Antibody substitutions against a Ligilactobacillus minor capsid protein

The target is the minor capsid protein from Ligilactobacillus: MDLTEMLATKINEMQNLPYPCVINYLSENEGLAIYPVVGSATEFADWAGNLTKNIKYEIQMRGTDPQLCINTMWRIASMLDSLEKLDSKNGSYIFQDLNIDNEPSLTDADTSGHFQYTLGFSVQIYQTKGMLNNG

The starting antibody Fv, with heavy (H:) and light (L:) chains each numbered sequentially, is: VH: EVQLQQSGPELVKPGASVKISCKASGYNFSIGSMHWVKQSHGKSLEWVGYTSLYNGDTGYNQKFKSKATLTLDNSSRTAYMELRSLTSEDSAVYYCVRTGVFPRGSYRYYWGQGTTLTVSS VL: DIKMTQSPSSMYASLGERVTITCKASQGIGKKLSWFQQKPGKSPKTLIYRADRLSDGVPSRFSGSGSGQDYSLTISSLEYEDMGIYYCLQYYDEPLTFGAGTKLELK

Co-folded model of the target and the binder:
Amino acid sequence: MDLTEMLATKINEMQNLPYPCVINYLSENEGLAIYPVVGSATEFADWAGNLTKNIKYEIQMRGTDPQLCINTMWRIASMLDSLEKLDSKNGSYIFQDLNIDNEPSLTDADTSGHFQYTLGFSVQIYQTKGMLNNG
Amino acid sequence: EVQLQQSGPELVKPGASVKISCKASGYNFSIGSMHWVKQSHGKSLEWVGYTSLYNGDTGYNQKFKSKATLTLDNSSRTAYMELRSLTSEDSAVYYCVRTGVFPRGSYRYYWGQGTTLTVSS
Amino acid sequence: DIKMTQSPSSMYASLGERVTITCKASQGIGKKLSWFQQKPGKSPKTLIYRADRLSDGVPSRFSGSGSGQDYSLTISSLEYEDMGIYYCLQYYDEPLTFGAGTKLELK
Repeated sequence: MDLTEMLATKINEMQNLPYPCVINYLSENEGLAIYPVVGSATEFADWAGNLTKNIKYEIQMRGTDPQLCINTMWRIASMLDSLEKLDSKNGSYIFQDLNIDNEPSLTDADTSGHFQYTLGFSVQIYQTKGMLNNG
Repeated sequence: EVQLQQSGPELVKPGASVKISCKASGYNFSIGSMHWVKQSHGKSLEWVGYTSLYNGDTGYNQKFKSKATLTLDNSSRTAYMELRSLTSEDSAVYYCVRTGVFPRGSYRYYWGQGTTLTVSS
Repeated sequence: DIKMTQSPSSMYASLGERVTITCKASQGIGKKLSWFQQKPGKSPKTLIYRADRLSDGVPSRFSGSGSGQDYSLTISSLEYEDMGIYYCLQYYDEPLTFGAGTKLELK
């Protein structure tokens, strides 16, 4: 399932990002990363036996300019919140919706002047029996 | 908000056919399945079958396989149930039910308002 | 077909009382069970899905429990607006089947 890759691609299409968004990796000094929240996914069968899933994500940004960090993170949150479509490249899911769970906030600051901001969101997807068998 | 609007009440003669519609509005129309449920005069609900909103595939309760035809028109966001060779036993309220939709992180089923069918000579 | 045996068929209860309604499936259904409320002249309203998950907008006095073949709907403190007919549905296997209903009336 390529949902995380498609989210990262969509973020990296934004203009004037200070850092590329990387999956599962945030540099010690500066960077932008997206993480699936481990163990948080929930799934429900519809009446026809196809699956609806809720998958939680965090985006983390680290840097030395707190105004740049918070402004970038709000731009990302606004773009994600407006998202109506996010097609899979390999047909492994259908996008339903996306919700911001936690607005951008400062989550760490060190004595060497680095700040870390985090936002959380959830993605609702639909997977048919045929999509699951491709795995 | 997801909403389902069914066609109005029908009064028909035995032997005729009727086509009941269920129009969906809101987000994510190509997601989930549209089910049809029969309720006869305060009796238990009976499942008729479904149409996939993703690809139009259908499944039927064997009891209704010779009675009902389920179709979908994606362009009008409408599911249809045609009931044929009507008898008085087909008189009921028919509901459409949308499942598999998860708007704003909240999973629930969406029921139409019901369509009353009366088969009378 | 999976038979859903719902009990009781009707009951009287007082405001503030704890009410429990049960459904027994003729085989294990893997928590693929929903509870619905229907008031006279209205469409059914979903209360519980996947046996124990509260549907959005449903008061927290409603809860569901169970696994395998045995499932329950509980109203922790009955309110006047809770009068109506309650149904269970299994969606584990086709054909989908409903319980016969439980009519809940004010004592």

Every structure and outcome here is predicted, and none comes from measurement.

Problem 1. Do isoleucine in place of H:Ser52 and tryptophan in place of H:Tyr107 strengthen or weaken the complex?

Solution. They are predicted to strengthen it, and this variant becomes the current lead. H:Ile52 grazes target Ala48, Asn50 and Thr128, where serine had no lasting contact. H:Trp107 meets target Phe44 and Thr52, as tyrosine did. Added nonpolar surface may help, but neither substitution is tested alone.

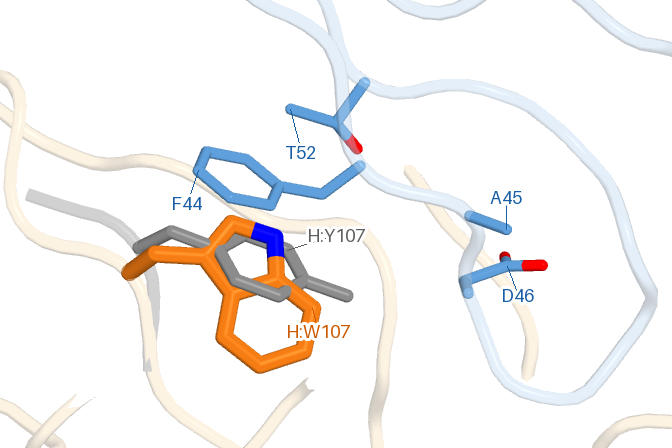
Tryptophan in place of H:Tyr107 near target Phe44 and Thr52, with the old side chain gray, the new orange and the target blue. Dashes in these pictures mark polar contacts in a single prediction; the text goes by what most predictions agree on, which may be fewer bonds.

Problem 2. Is the target held more firmly with glutamine in place of H:Tyr27, threonine in place of H:Ile52, lysine in place of H:Gly100 and alanine in place of L:Leu89?

Solution. No, far less firmly, by prediction. H:Thr52 rests against target Thr128, but H:Gln27 loses target Gln96 and the short L:Ala89 loses target Trp47. Glycine's backbone hydrogen bonds to target Thr52 and Gln96 also vanish, perhaps because lysine lacks room.

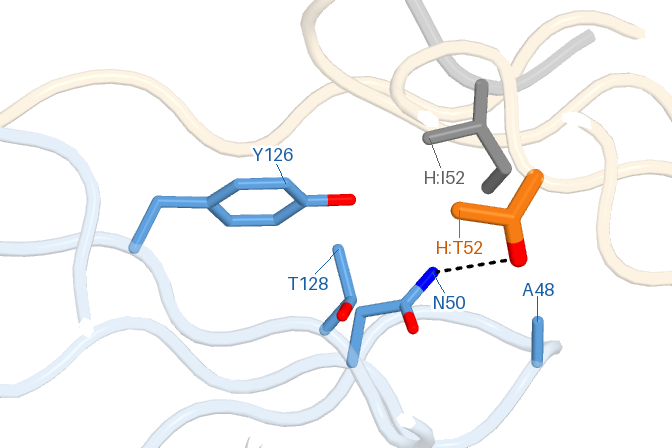
Threonine in place of H:Ile52, near target Ala48, Asn50 and Thr128.

Problem 3. Rank methionine in place of H:Phe102 plus histidine in place of L:Glu94 against the current lead.

Solution. The lead is predicted to bind far more strongly. L:His94 gains contacts with target Trp47 and Ala48. However, H:Met102 only brushes target Gln124, whereas phenylalanine lay against Thr52, Asn54 and Gln124 and made a backbone hydrogen bond to Gln96.

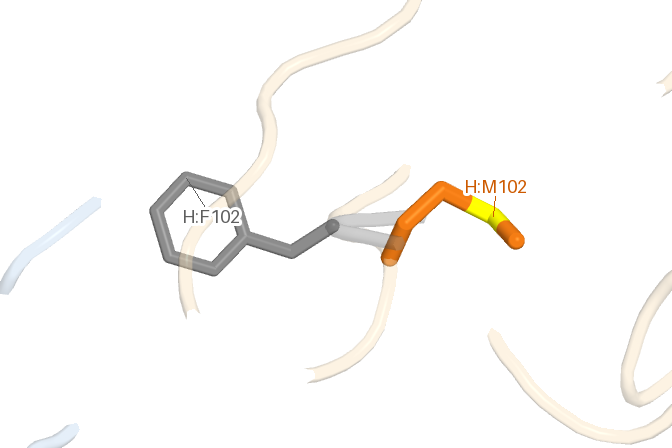
Methionine in place of H:Phe102, with the old binder overlaid on the new pose.

Problem 4. Do serine in place of H:Ile31 and methionine in place of H:Phe102 strengthen or weaken the complex?

Solution. They greatly weaken predicted binding. H:Ile31 had covered target Ile94, Gln96 and Tyr126, and H:Phe102 also engaged Gln96. No reliable bound structure emerges, so the new contacts are unknown.

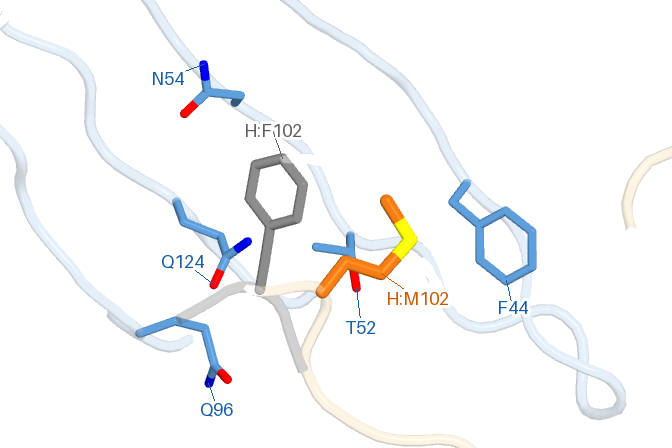
Methionine in place of H:Phe102, near target Thr52, Asn54 and Gln124.

Problem 5. Is the target held more firmly with methionine in place of H:Phe102 and glutamate in place of H:Pro103?

Solution. No, the modelled hold is weaker. H:Met102 keeps only target Gln124, and H:Glu103 loses proline's light touch on target Gln96 and Asp97. Removing proline may loosen the loop, and that aspartate may repel glutamate.

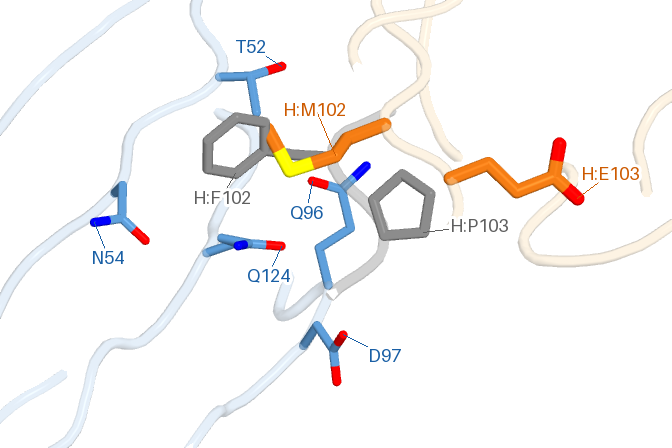
Methionine in place of H:Phe102 and glutamate in place of H:Pro103, near target Asp97 and Gln124.

Problem 6. Rank tryptophan in place of H:Tyr109 plus methionine in place of L:Tyr91 against the current lead.

Solution. The lead's computed binding is far stronger. Both new residues still touch target Trp47, although the hydrogen bond from H:Tyr109 is gone. These contacts do not readily explain so large a drop.

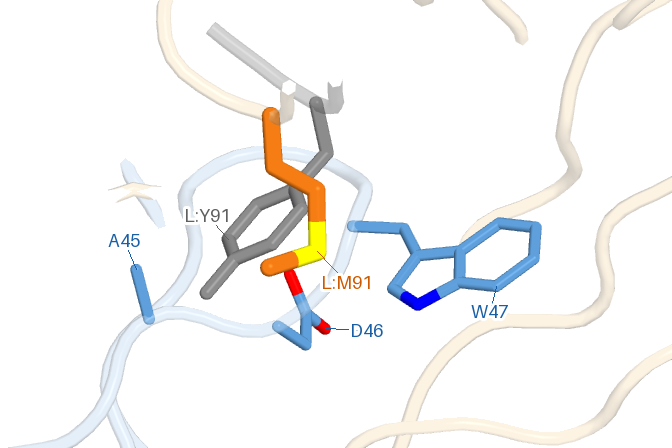
Methionine in place of L:Tyr91, near target Trp47.

Problem 7. Do phenylalanine in place of H:Ile31, arginine in place of H:Ser33, leucine in place of H:Ile52 and arginine in place of L:Tyr91 strengthen or weaken the complex?

Solution. They are predicted to weaken it severely, leaving its arrangement uncertain. H:Ser33 had hydrogen-bonded to target Asp46, and L:Tyr91 had flanked target Trp47. Long, charged arginines may fit these sites poorly, though any of the substitutions could contribute.

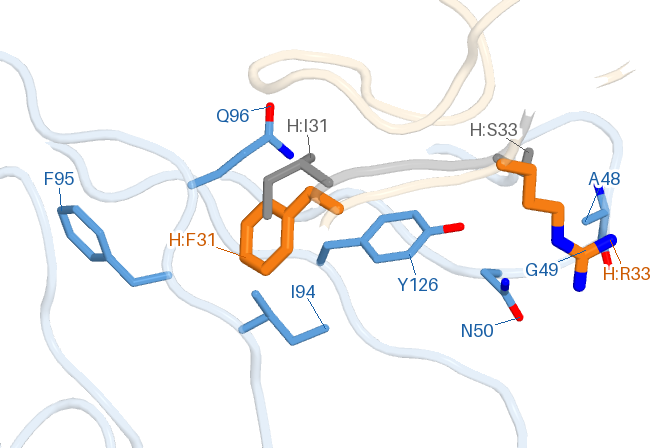
Phenylalanine in place of H:Ile31 and arginine in place of H:Ser33, overlaid on the earlier pose near target Asn50 and Tyr126.

Problem 8. Is the target held more firmly with valine in place of H:Ser33 and leucine in place of H:Ile52?

Solution. No, predicted binding is far weaker, with no dependable structure. Valine lacks the hydroxyl that suits target Asp46, a plausible cause, but leucine, shared with the previous round, could also be responsible.

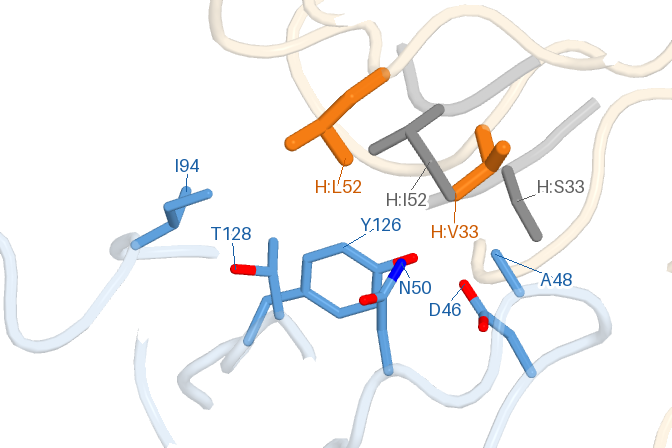
Valine in place of H:Ser33 and leucine in place of H:Ile52, near target Asp46 and Asn50.

Problem 9. Rank alanine in place of H:Ile31 plus tryptophan in place of L:Tyr91 against the current lead.

Solution. The lead is expected to bind more strongly. H:Ala31 keeps target Gln96 but loses Ile94 and Tyr126. The larger L:Trp91 keeps target Trp47 and adds Ala45, apparently without compensating.

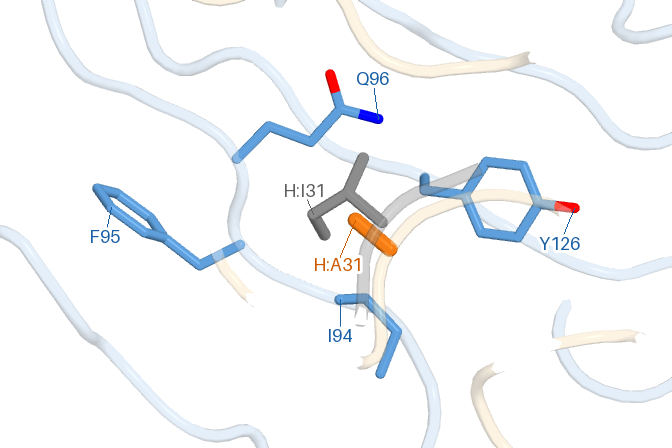
Alanine in place of H:Ile31, near target Ile94, Gln96 and Tyr126.

Problem 10. Do tyrosine in place of H:Val97 and phenylalanine in place of L:Leu96 strengthen or weaken the complex?

Solution. They sharply weaken modelled binding, and the antibody cannot be placed reliably. Both original residues line the pocket for target Trp47, which aromatic rings probably overfill.

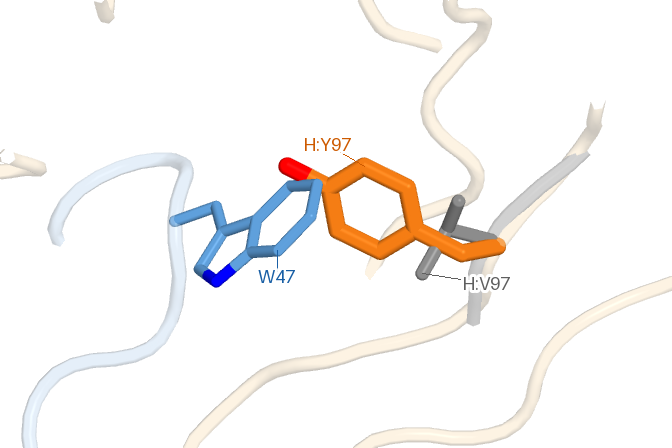
Tyrosine in place of H:Val97, overlaid on the earlier pose near target Trp47.

Problem 11. Is the target held more firmly with methionine in place of H:Phe102, leucine in place of H:Trp107, methionine in place of H:Tyr109 and histidine in place of L:Glu94?

Solution. Yes, the predicted hold is firmer, and all four enter the current lead. H:Met102 keeps phenylalanine's contacts and adds target Phe44 and Lys53. H:Leu107 retains target Phe44 and Thr52, while H:Met109 meets target Trp47 without tyrosine's hydrogen bond. Unlike glutamate, L:His94 hydrogen-bonds to the target's Trp47 backbone and touches Ala48.

Only H:Leu107 and H:Met109 distinguish this variant from round 3. Together, these slimmer side chains may let the loop settle so that H:Met102 fits.

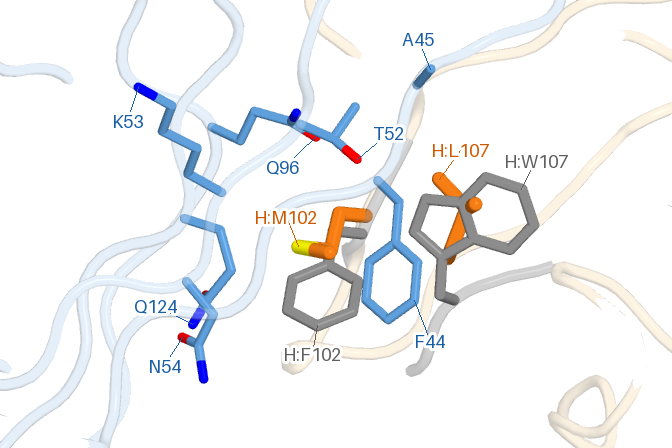
Methionine in place of H:Phe102 and leucine in place of H:Trp107, near target Phe44 and Thr52.

Problem 12. Rank isoleucine in place of L:Leu89 plus tryptophan in place of L:Tyr91 against the current lead.

Solution. The lead is far stronger in the prediction, and the variant yields no trustworthy complex. Both original residues border target Trp47, so altered branching and a larger ring may distort its pocket.

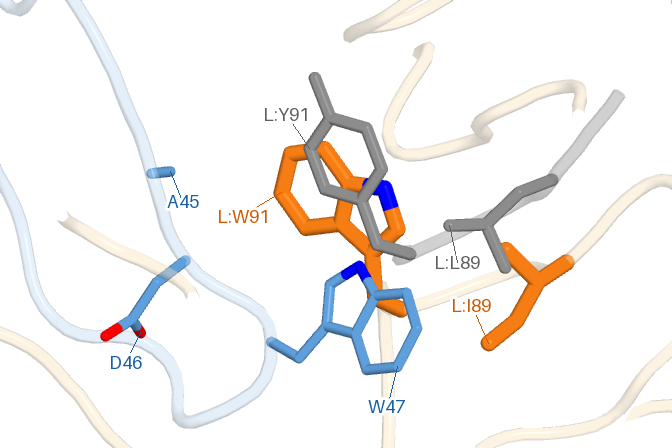
Isoleucine in place of L:Leu89 and tryptophan in place of L:Tyr91, near target Trp47.

Problem 13. Do serine in place of H:Ile31 and histidine in place of H:Tyr54 strengthen or weaken the complex?

Solution. They strengthen predicted binding, and both join the current lead. H:Ser31 keeps target Ile94 and Gln96, adding a hydrogen bond to the latter, which H:Tyr27 releases. H:His54 retains target Ile94 and Met131 and picks up Tyr126, which serine gives up. The substitutions may therefore complement each other.

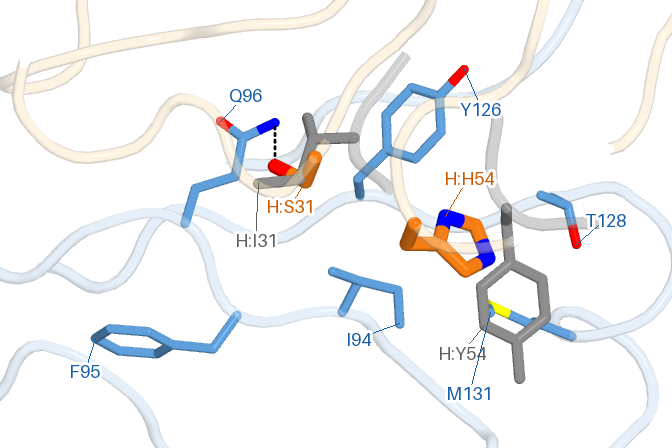
Serine in place of H:Ile31 and histidine in place of H:Tyr54, near target Ile94, Gln96 and Tyr126.

Problem 14. Is the target held more firmly with methionine in place of H:Gly32 and glutamine in place of L:His94?

Solution. No, computed binding is much weaker and the geometry unresolved. H:Gly32 had skimmed target Gln96 and Tyr126, where methionine may be crowded. Glutamine may also miss histidine's contacts with target Trp47 and Ala48.

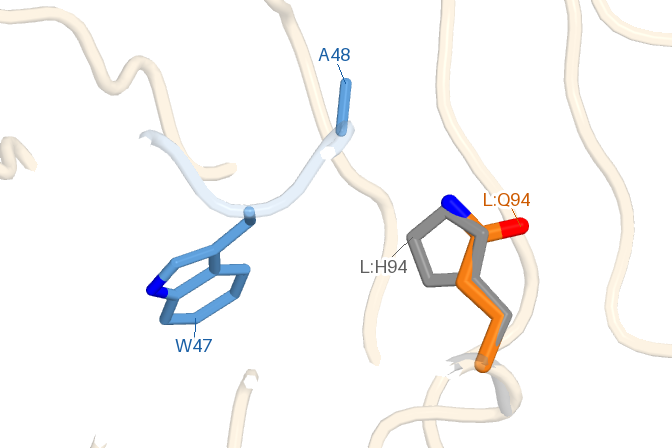
Glutamine in place of L:His94, overlaid on the earlier pose near target Trp47 and Ala48.

Problem 15. Rank arginine in place of H:Tyr27 plus phenylalanine in place of L:His94 against the current lead.

Solution. Their predicted binding looks equivalent, so the lead stays. H:Arg27 trades hydrogen bonds to the target backbone at Leu83 and Glu84 for a salt bridge with Asp97. L:Phe94 keeps target Ala48 but loses the bond to Trp47. Gains and losses may cancel.

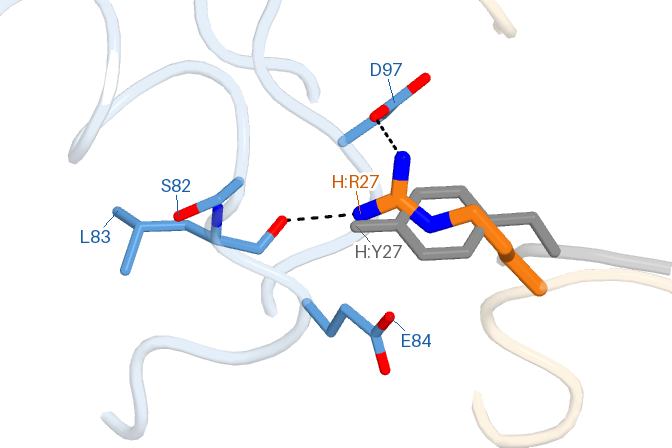
Arginine in place of H:Tyr27, near target Leu83, Glu84 and Asp97.

The best design comes from round 13 and is predicted to bind far better than the start: VH: EVQLQQSGPELVKPGASVKISCKASGYNFSSGSMHWVKQSHGKSLEWVGYTILHNGDTGYNQKFKSKATLTLDNSSRTAYMELRSLTSEDSAVYYCVRTGVMPRGSLRMYWGQGTTLTVSS VL: DIKMTQSPSSMYASLGERVTITCKASQGIGKKLSWFQQKPGKSPKTLIYRADRLSDGVPSRFSGSGSGQDYSLTISSLEYEDMGIYYCLQYYDHPLTFGAGTKLELK

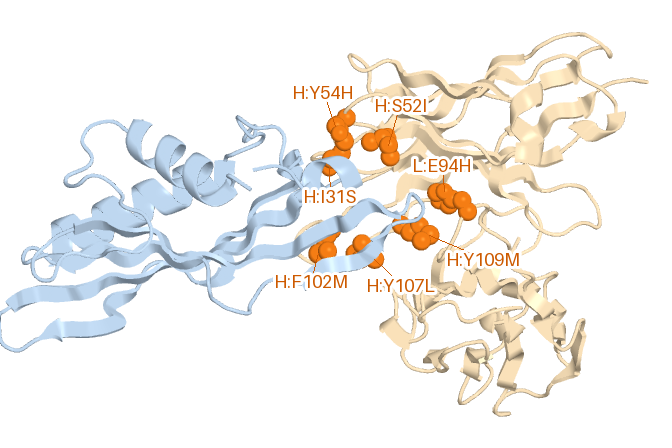
The final complex, with the target pale blue, the binder pale orange and side chains that differ from the start as orange spheres.

The predictions favor a snug, largely nonpolar pocket for target Trp47, including H:Val97, H:Met109, L:Leu89, L:Tyr91 and L:Leu96, with H:Thr99 and L:His94 hydrogen-bonding to its backbone. Around target Phe44 and Thr52, they favor flexible, nonpolar H:Met102, which succeeds here only alongside H:Leu107 and H:Met109. Small hydroxyl side chains suit target Gln96 and Asp46, supplied by H:Ser31 and H:Ser33, with the H:His54 ring covering target Tyr126 and H:Ile52 retained nearby.

They argue against enlarging the pocket lining, putting long side chains at H:Gly32 or H:Gly100, or replacing H:Ser33. Each preference is inferred from combined substitutions, so a side chain is best judged together with its neighbors.